Designing a minibinder against RNA polymerase subunit epsilon

The binder covers the face of a β-sheet and an adjoining helix on DNA-directed RNA polymerase subunit epsilon from Leuconostoc mesenteroides subsp. mesenteroides. This surface offers exposed aromatic rings bordered by glutamates, lysines and small polar side chains. All structures and binding effects described here come from computation, and none has been measured.

Target sequence: MIYKIYYQEHPERNPKRETTISMYIEAESLPQAREIIEENTEYNVEFIEELSDKAVTYEKANPNFEVTTF

Starting design, 91 residues: GSPERYVSQNFDVDGRRLSFLAIFREYPDEPEIKVVISYGGEDVVLSFPADVSYEVVEEALREVGRHYSAEVRERLEEYLRALEEAFRELQ

The predicted pose of the binder on its target:
């Protein structure tokens, strides 16, 4: 399943301006997705959600789409 | 990935991270505005139609806020000012 992760790379550098970005990872469950990101990054994770099949199809049509691997 | 607009603010309340995140999602078949309140590792997620008014979102967030401490509600009011500005930019 594809999970979308909303996060900030450098939370100490974010006084007022928004720095939230997103990535996509493949995982078997939301707890697994959280474990993967927590084990491999120091990011400030704001939200994790599973994408619907329609959402995945839409995202894959974007040329910049990629699944992150660690 | 598709472009999305986010409105995010983060605070430290009672030694725990408090996070507000709004996602202005424009998926063709699933347009929505999603607002997430995260506190102490627990998420509350509200979903609205993409054409929802700020007033409806504001009321819903304040109602959820009634279940939190006064300090959390104070930060929510600060976040609501930023969220209102973002809604005005959509008009």
């Amino acid at each position: 399943m594809i999970y979308k992760i909303y996060y900030q790379e450098h939370p100490e550098r974010n006084p007022k301006r928004e720095t939230t970005i997103s990535m996509y990872i493949e995982a078997e469950s939301l707890p697994q997705a959280r474990e993967i990101i927590e084990e491999n990054t120091e990011y400030n994770v704001e939200f994790i959600e599973e994408l619907s099949d329609k959402a995945v199809t839409y995202e894959k049509a974007n040329p910049n789409f990629e699944v992150t691997t660690f | 990935g598709s472009p999305e607009r986010y409105v995010s603010q983060n605070f430290d309340v009672d030694g725990r991270r408090l996070s507000f995140l709004a996602i202005f999602r424009e998926y063709p078949d699933e347009p929505e505005i999603k607002v997430v309140i995260s506190y102490g590792g627990e998420d509350v997620v509200l979903s609205f139609p993409a054409d929802v008014s700020y007033e409806v979102v504001e009321e819903a967030l304040r109602e959820v806020g009634r279940h939190y401490s006064a300090e959390v509600r104070e930060r929510l009011e600060e976040y609501l000012r930023a969220l209102e500005e973002a809604f005005r930019e959509l008009q």

At the start, the binder's strands lie across target Tyr6, Glu46 and Phe47, while its N-terminus and the loop at positions 27–30 meet the helix around target Tyr58. Each step makes substitutions in the binder and is compared with the baseline, the best design so far.

Step 1. What follows from S2E near the N-terminus and R25I in strand 2? Prediction: The design ranks about the same, and neither substitution is kept. Binder Glu2 gives up serine's contacts with target Tyr58 and Glu59. Binder Ile25 loses arginine's hydrogen bond to target Tyr6 and salt bridge to Glu49. Gains elsewhere, including a salt bridge from binder Glu30 to target Lys54, may compensate.

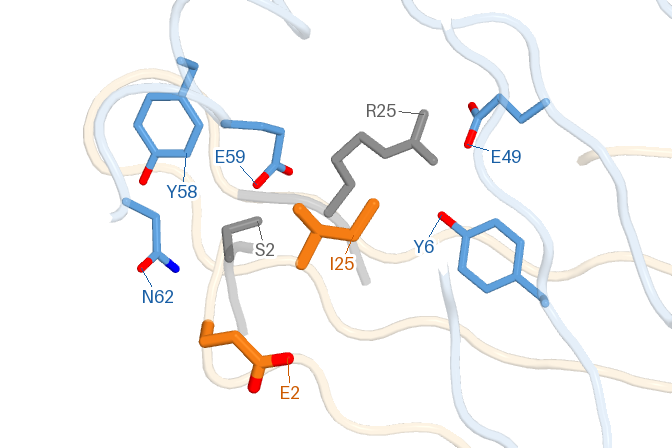
S2E and R25I are shown with old side chains in gray, new ones in orange, and target Tyr6, Glu49, Tyr58, Glu59 and Asn62 in blue. Each close-up shows one of several predicted models, with close polar atoms joined by dashes; only those that persist from model to model count as bonds in the text.

Step 2. How do Y6L in strand 1 and S19I in strand 2 fare? Prediction: They are predicted to stabilize the complex, and both enter the baseline. Binder Leu6 still rests against target Tyr6 and Thr20, though tyrosine's contact with Ile21 and hydrogen bond to Ser22 go. Binder Ile19 lies against target Glu46, which serine only grazed. Fuller packing there may help, but neither change is tested alone.

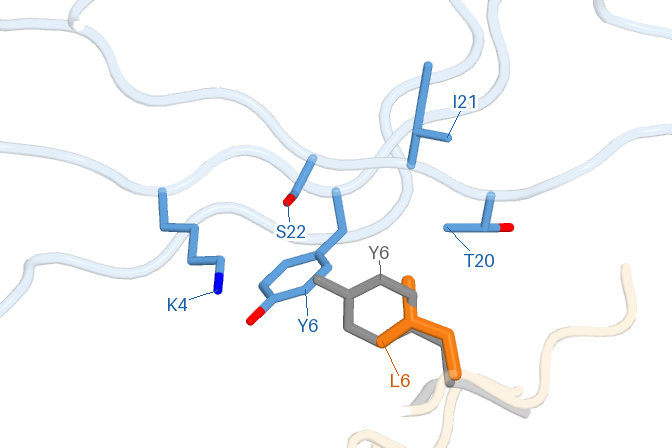
Y6L is shown with target Tyr6, Thr20, Ile21 and Ser22.

Step 3. What happens with G1S at the N-terminus and N10L in strand 1? Prediction: Predicted affinity decreases, so the baseline stands. Binder Ser1 retains the backbone hydrogen bond to target Asn62. Binder Leu10 touches target Gln8 and Pro15 but cannot reproduce asparagine's hydrogen bonds to Asn44 and Glu46, a plausible cost on this polar patch.

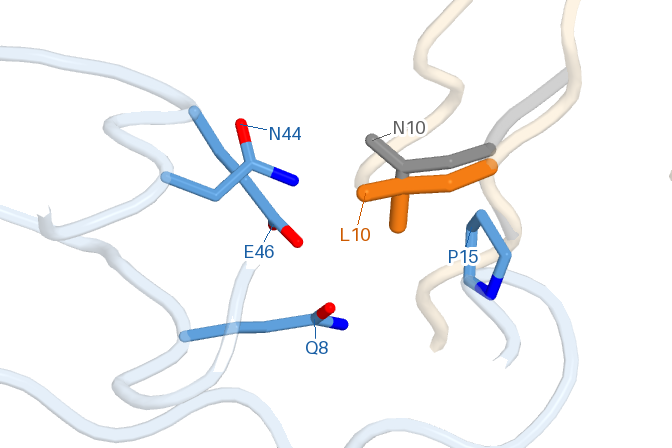
N10L is shown with target Gln8, Pro15, Asn44 and Glu46.

Step 4. What if G1S is paired with E4Q in the same loop? Prediction: The pair is predicted to boost binding and is carried forward. Binder Ser1 only brushes target Asn62. Binder Gln4 exchanges a salt bridge to target Lys4 and contacts with target Tyr6 for hydrogen bonds to Lys4 and Glu59. A neutral amide may fit better between these opposite charges, although its contribution is not isolated.

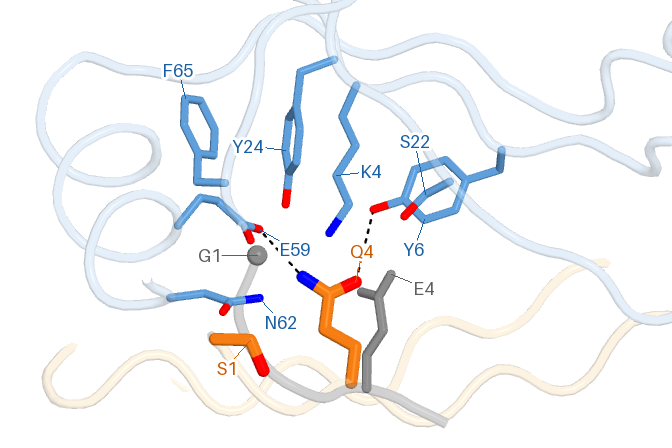
E4Q and G1S are shown with target Lys4, Tyr6, Glu59 and Asn62.

Step 5. What do R25Y in strand 2 and K34H in strand 3 do? Prediction: The design ranks worse and is set aside. Binder Tyr25 hydrogen-bonds to target Glu49, but His34 loses lysine's hold on both Phe47 and Glu49 of the target. Neither position now offers that glutamate a salt bridge, which may explain the decline.

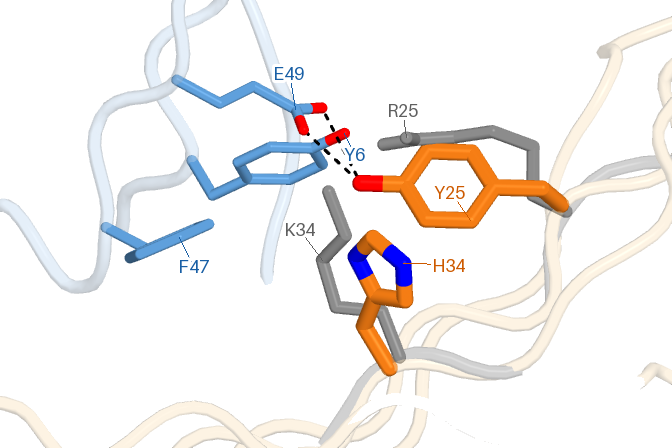
R25Y and K34H are shown with target Tyr6, Phe47 and Glu49.

Step 6. How does R25Q perform alongside Y54F in helix 1? Prediction: Together they are predicted to destabilize the complex, and both are dropped. Binder Gln25 scarcely reaches target Tyr6 and Glu49, arginine's former partners, and binder Asp29 loses its bonds to target Lys54 and Tyr58. Binder position 54 has no lasting target contact before or after, so any effect there is probably indirect.

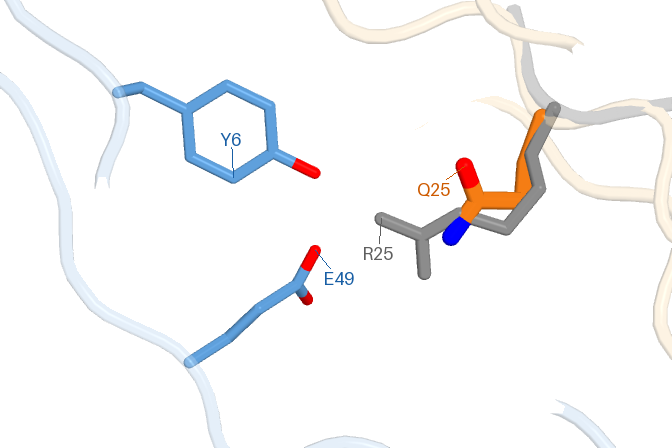
R25Q is shown with target Tyr6 and Glu49.

Step 7. What comes of the loop substitutions S1L and P28I? Prediction: Predicted affinity is essentially unchanged, and the baseline stays. Binder Leu1 gains a backbone hydrogen bond to target Asn62 and leans on Pro63, while binder Ile28 loses most of proline's contact with target Tyr58. Gain and loss may cancel.

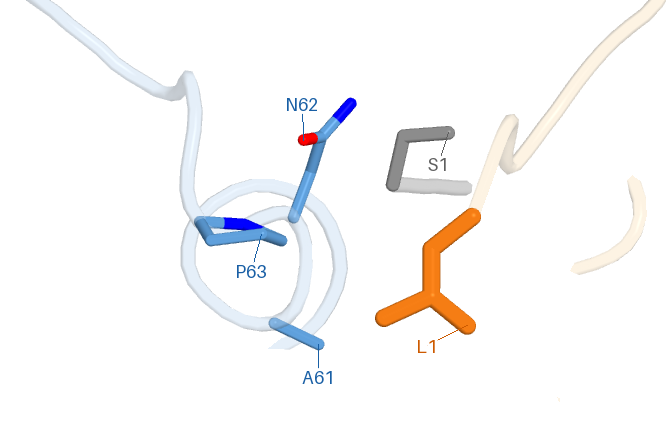
S1L is shown with target Ala61, Asn62 and Pro63.

Step 8. What is the effect of L6Y and I19T in strands 1 and 2? Prediction: The design ranks about level with the baseline and is not adopted. Unlike leucine, binder Tyr6 hydrogen-bonds to target Lys4 and Ser22, and it covers more of the sheet. Binder Thr19, branched like isoleucine, still meets target Glu46. Losses elsewhere, including the bond from binder Asn10 to target Asn44, may offset the gains.

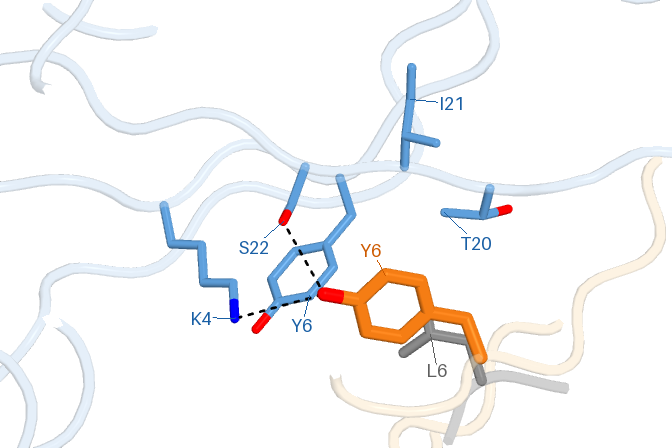
L6Y is shown with target Lys4, Tyr6, Thr20, Ile21 and Ser22.

Step 9. How do D29G in the loop after strand 2 and E74R in helix 2 fare? Prediction: They are predicted to diminish binding and are discarded. Binder Gly29 lacks aspartate's salt bridge to target Lys54 and hydrogen bond to Tyr58, and it may loosen the loop. Binder position 74 makes no consistent target contact, though an effect of reversing its charge cannot be excluded.

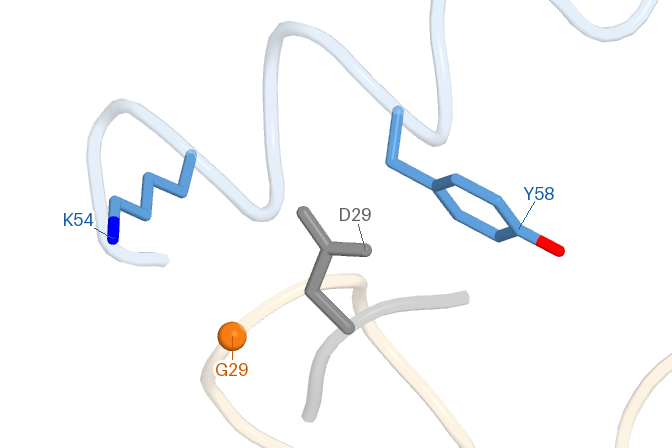
D29G is shown with target Lys54 and Tyr58.

Step 10. What happens when S1G and I19S restore the starting residues? Prediction: Predicted affinity decreases, so the baseline keeps Ser1 and Ile19. Binder position 1 skims target Asn62 either way, whereas binder Ser19 loses the packing against target Glu46. Serine may be too small to fill the space that isoleucine and threonine occupy.

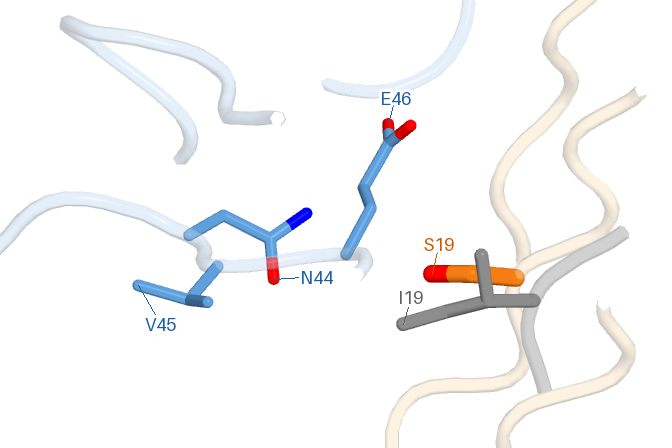
I19S is shown with target Asn44, Val45 and Glu46.

Step 11. What follows from I23M in strand 2 and D29F in the next loop? Prediction: The ranking hardly moves, and neither is retained. Binder Met23 covers target Tyr6 and Phe47 as isoleucine does. Binder Phe29 replaces aspartate's polar bonds with packing along target Lys54, Ala55 and Tyr58, suggesting that this helix accepts either kind of contact.

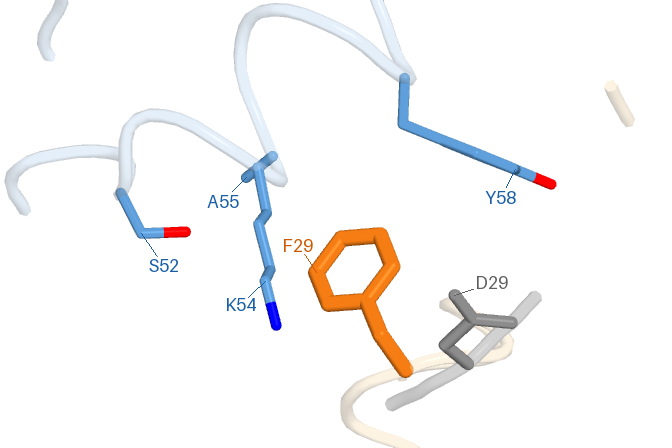
D29F is shown with target Ser52, Lys54, Ala55 and Tyr58.

Step 12. What do N10H in strand 1 and the loop substitution P28W do? Prediction: The design probably ranks worse, and the baseline remains. Binder His10 preserves hydrogen bonds to target Asn44 and Glu46. Binder Trp28 extends beyond proline's partner, target Tyr58, to Ala55 and Glu59, but binder Tyr27 loses its packing against Ala55 and Tyr58. The bulky tryptophan may be displacing its neighbour.

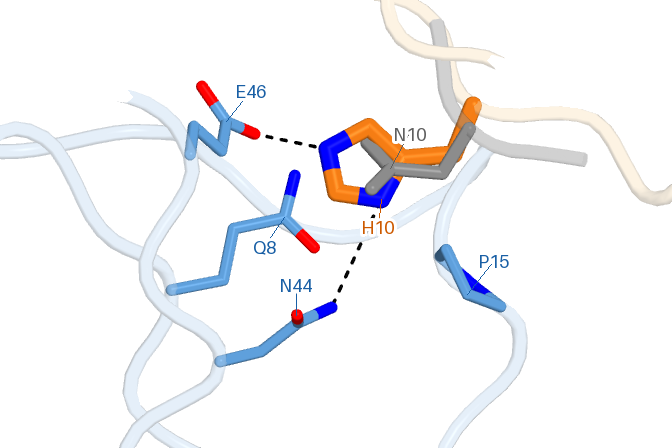
N10H is shown with target Gln8, Pro15, Asn44 and Glu46.

Step 13. How does R25Q perform alongside H67R in helix 1? Prediction: Predicted affinity holds roughly steady, and the pair is not kept. Binder Gln25 again gives up arginine's bonds to target Tyr6 and Glu49, while binder position 67 has no persistent target contact. New packing, such as binder Ser2 against target Tyr58, may make up the difference.

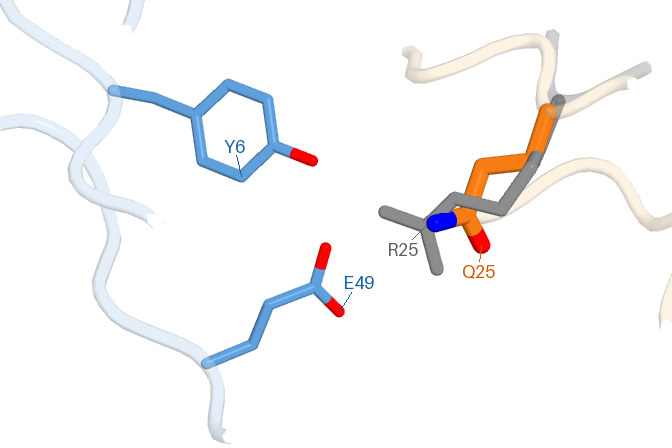
R25Q is shown beside target Tyr6 and Glu49.

Step 14. What if R25Q is paired with E32P in the loop before strand 3? Prediction: The design ranks better and becomes the baseline. Binder Gln25 leaves target Tyr6 and Glu49 to hydrogen-bond with Lys4, and binder Ser2 regains target Tyr58 and Glu59. Binder position 32 holds no stable contact either way, but proline may stiffen the loop or help by removing a negative charge near target Glu49. Since R25Q brings no gain in steps 6 and 13, the benefit seems to depend on E32P or the combination.

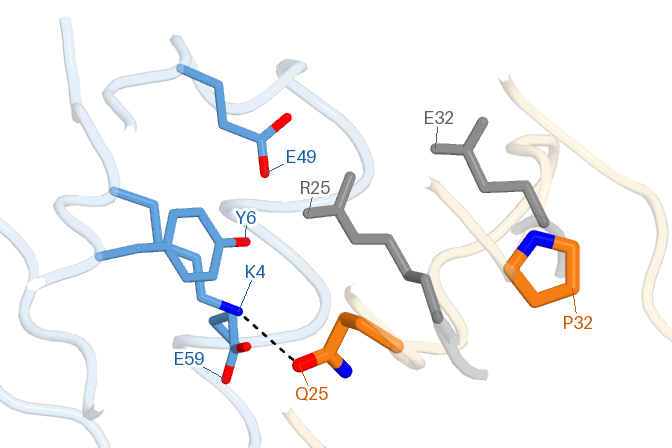
R25Q and E32P are shown with target Lys4, Tyr6, Glu49 and Glu59.

Step 15. What do L6Y and I19T do on this baseline? Prediction: Here they are predicted to destabilize the complex, and neither is kept. Binder Tyr6 adds a hydrogen bond to target Ser22 and binder Thr19 stays against target Glu46, so the local contacts do not explain the result. Elsewhere, binder Ser2 slips from target Tyr58 and binder Asn10 loses target Asn44. The contrast with step 8 suggests that the surrounding sequence matters.

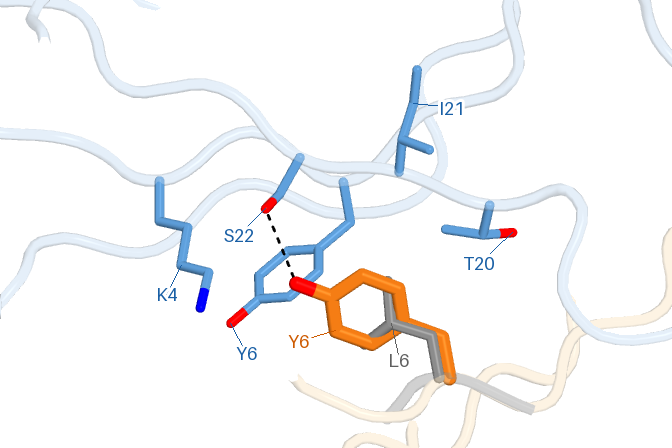
L6Y is shown beside target Lys4, Tyr6, Thr20, Ile21 and Ser22.

Step 16. What comes of L21M and I23F, both in strand 2? Prediction: The design ranks far worse and is rejected. Binder Met21 and Phe23 still touch target Tyr6, with methionine also reaching Glu46 and phenylalanine retaining Phe47. However, the binder shifts on the target, and its Ser2 loses target Tyr58 and Glu59. As methionine at position 23 appears tolerated in step 11, the rigid ring, the change at 21, or both may crowd the centre of the interface.

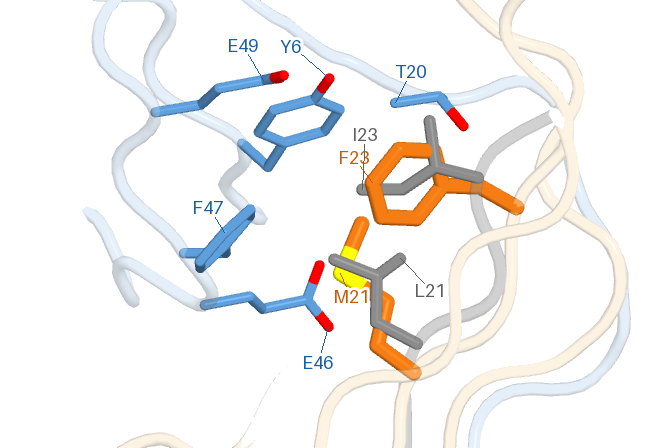
L21M and I23F are shown with target Tyr6, Thr20, Glu46, Phe47 and Glu49.

The best design comes from step 14 and carries G1S, E4Q, Y6L, S19I, R25Q and E32P. It ranks far better than the start, and its interface is predicted with confidence.

Final sequence: SSPQRLVSQNFDVDGRRLIFLAIFQEYPDEPPIKVVISYGGEDVVLSFPADVSYEVVEEALREVGRHYSAEVRERLEEYLRALEEAFRELQ

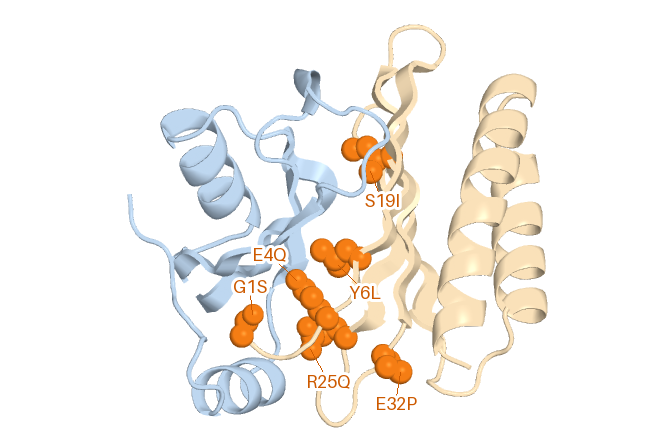
The whole final complex is shown with the target in pale blue, the binder in pale orange, and side chains that differ from the start as orange spheres.

The predictions favor an aliphatic centre over this target's exposed rings: binder Leu6, Leu21 and Ile23 against target Tyr6, and binder Ile23, Val36 and Val45 against target Phe47. Binder position 19 appears to need enough bulk to reach target Glu46, as isoleucine has. Along the helix, binder Tyr27 and Pro28 cover target Tyr58, and binder position 29 accepts either aspartate or phenylalanine beside target Lys54.

Around this centre, they favor polar partners: binder Ser2 for target Glu59, binder Gln4 for target Lys4, binder Asn10 for target Asn44 and Glu46, and binder Lys34 for target Glu49. Binder Gln25 is favored only in company with Pro32. Because the substitutions come in pairs, these assignments remain inferences. On that footing, the predictions argue against leucine at binder position 10, serine at 19, glycine at 29, removing the positive charges at both 25 and 34, and above all combining methionine at 21 with phenylalanine at 23.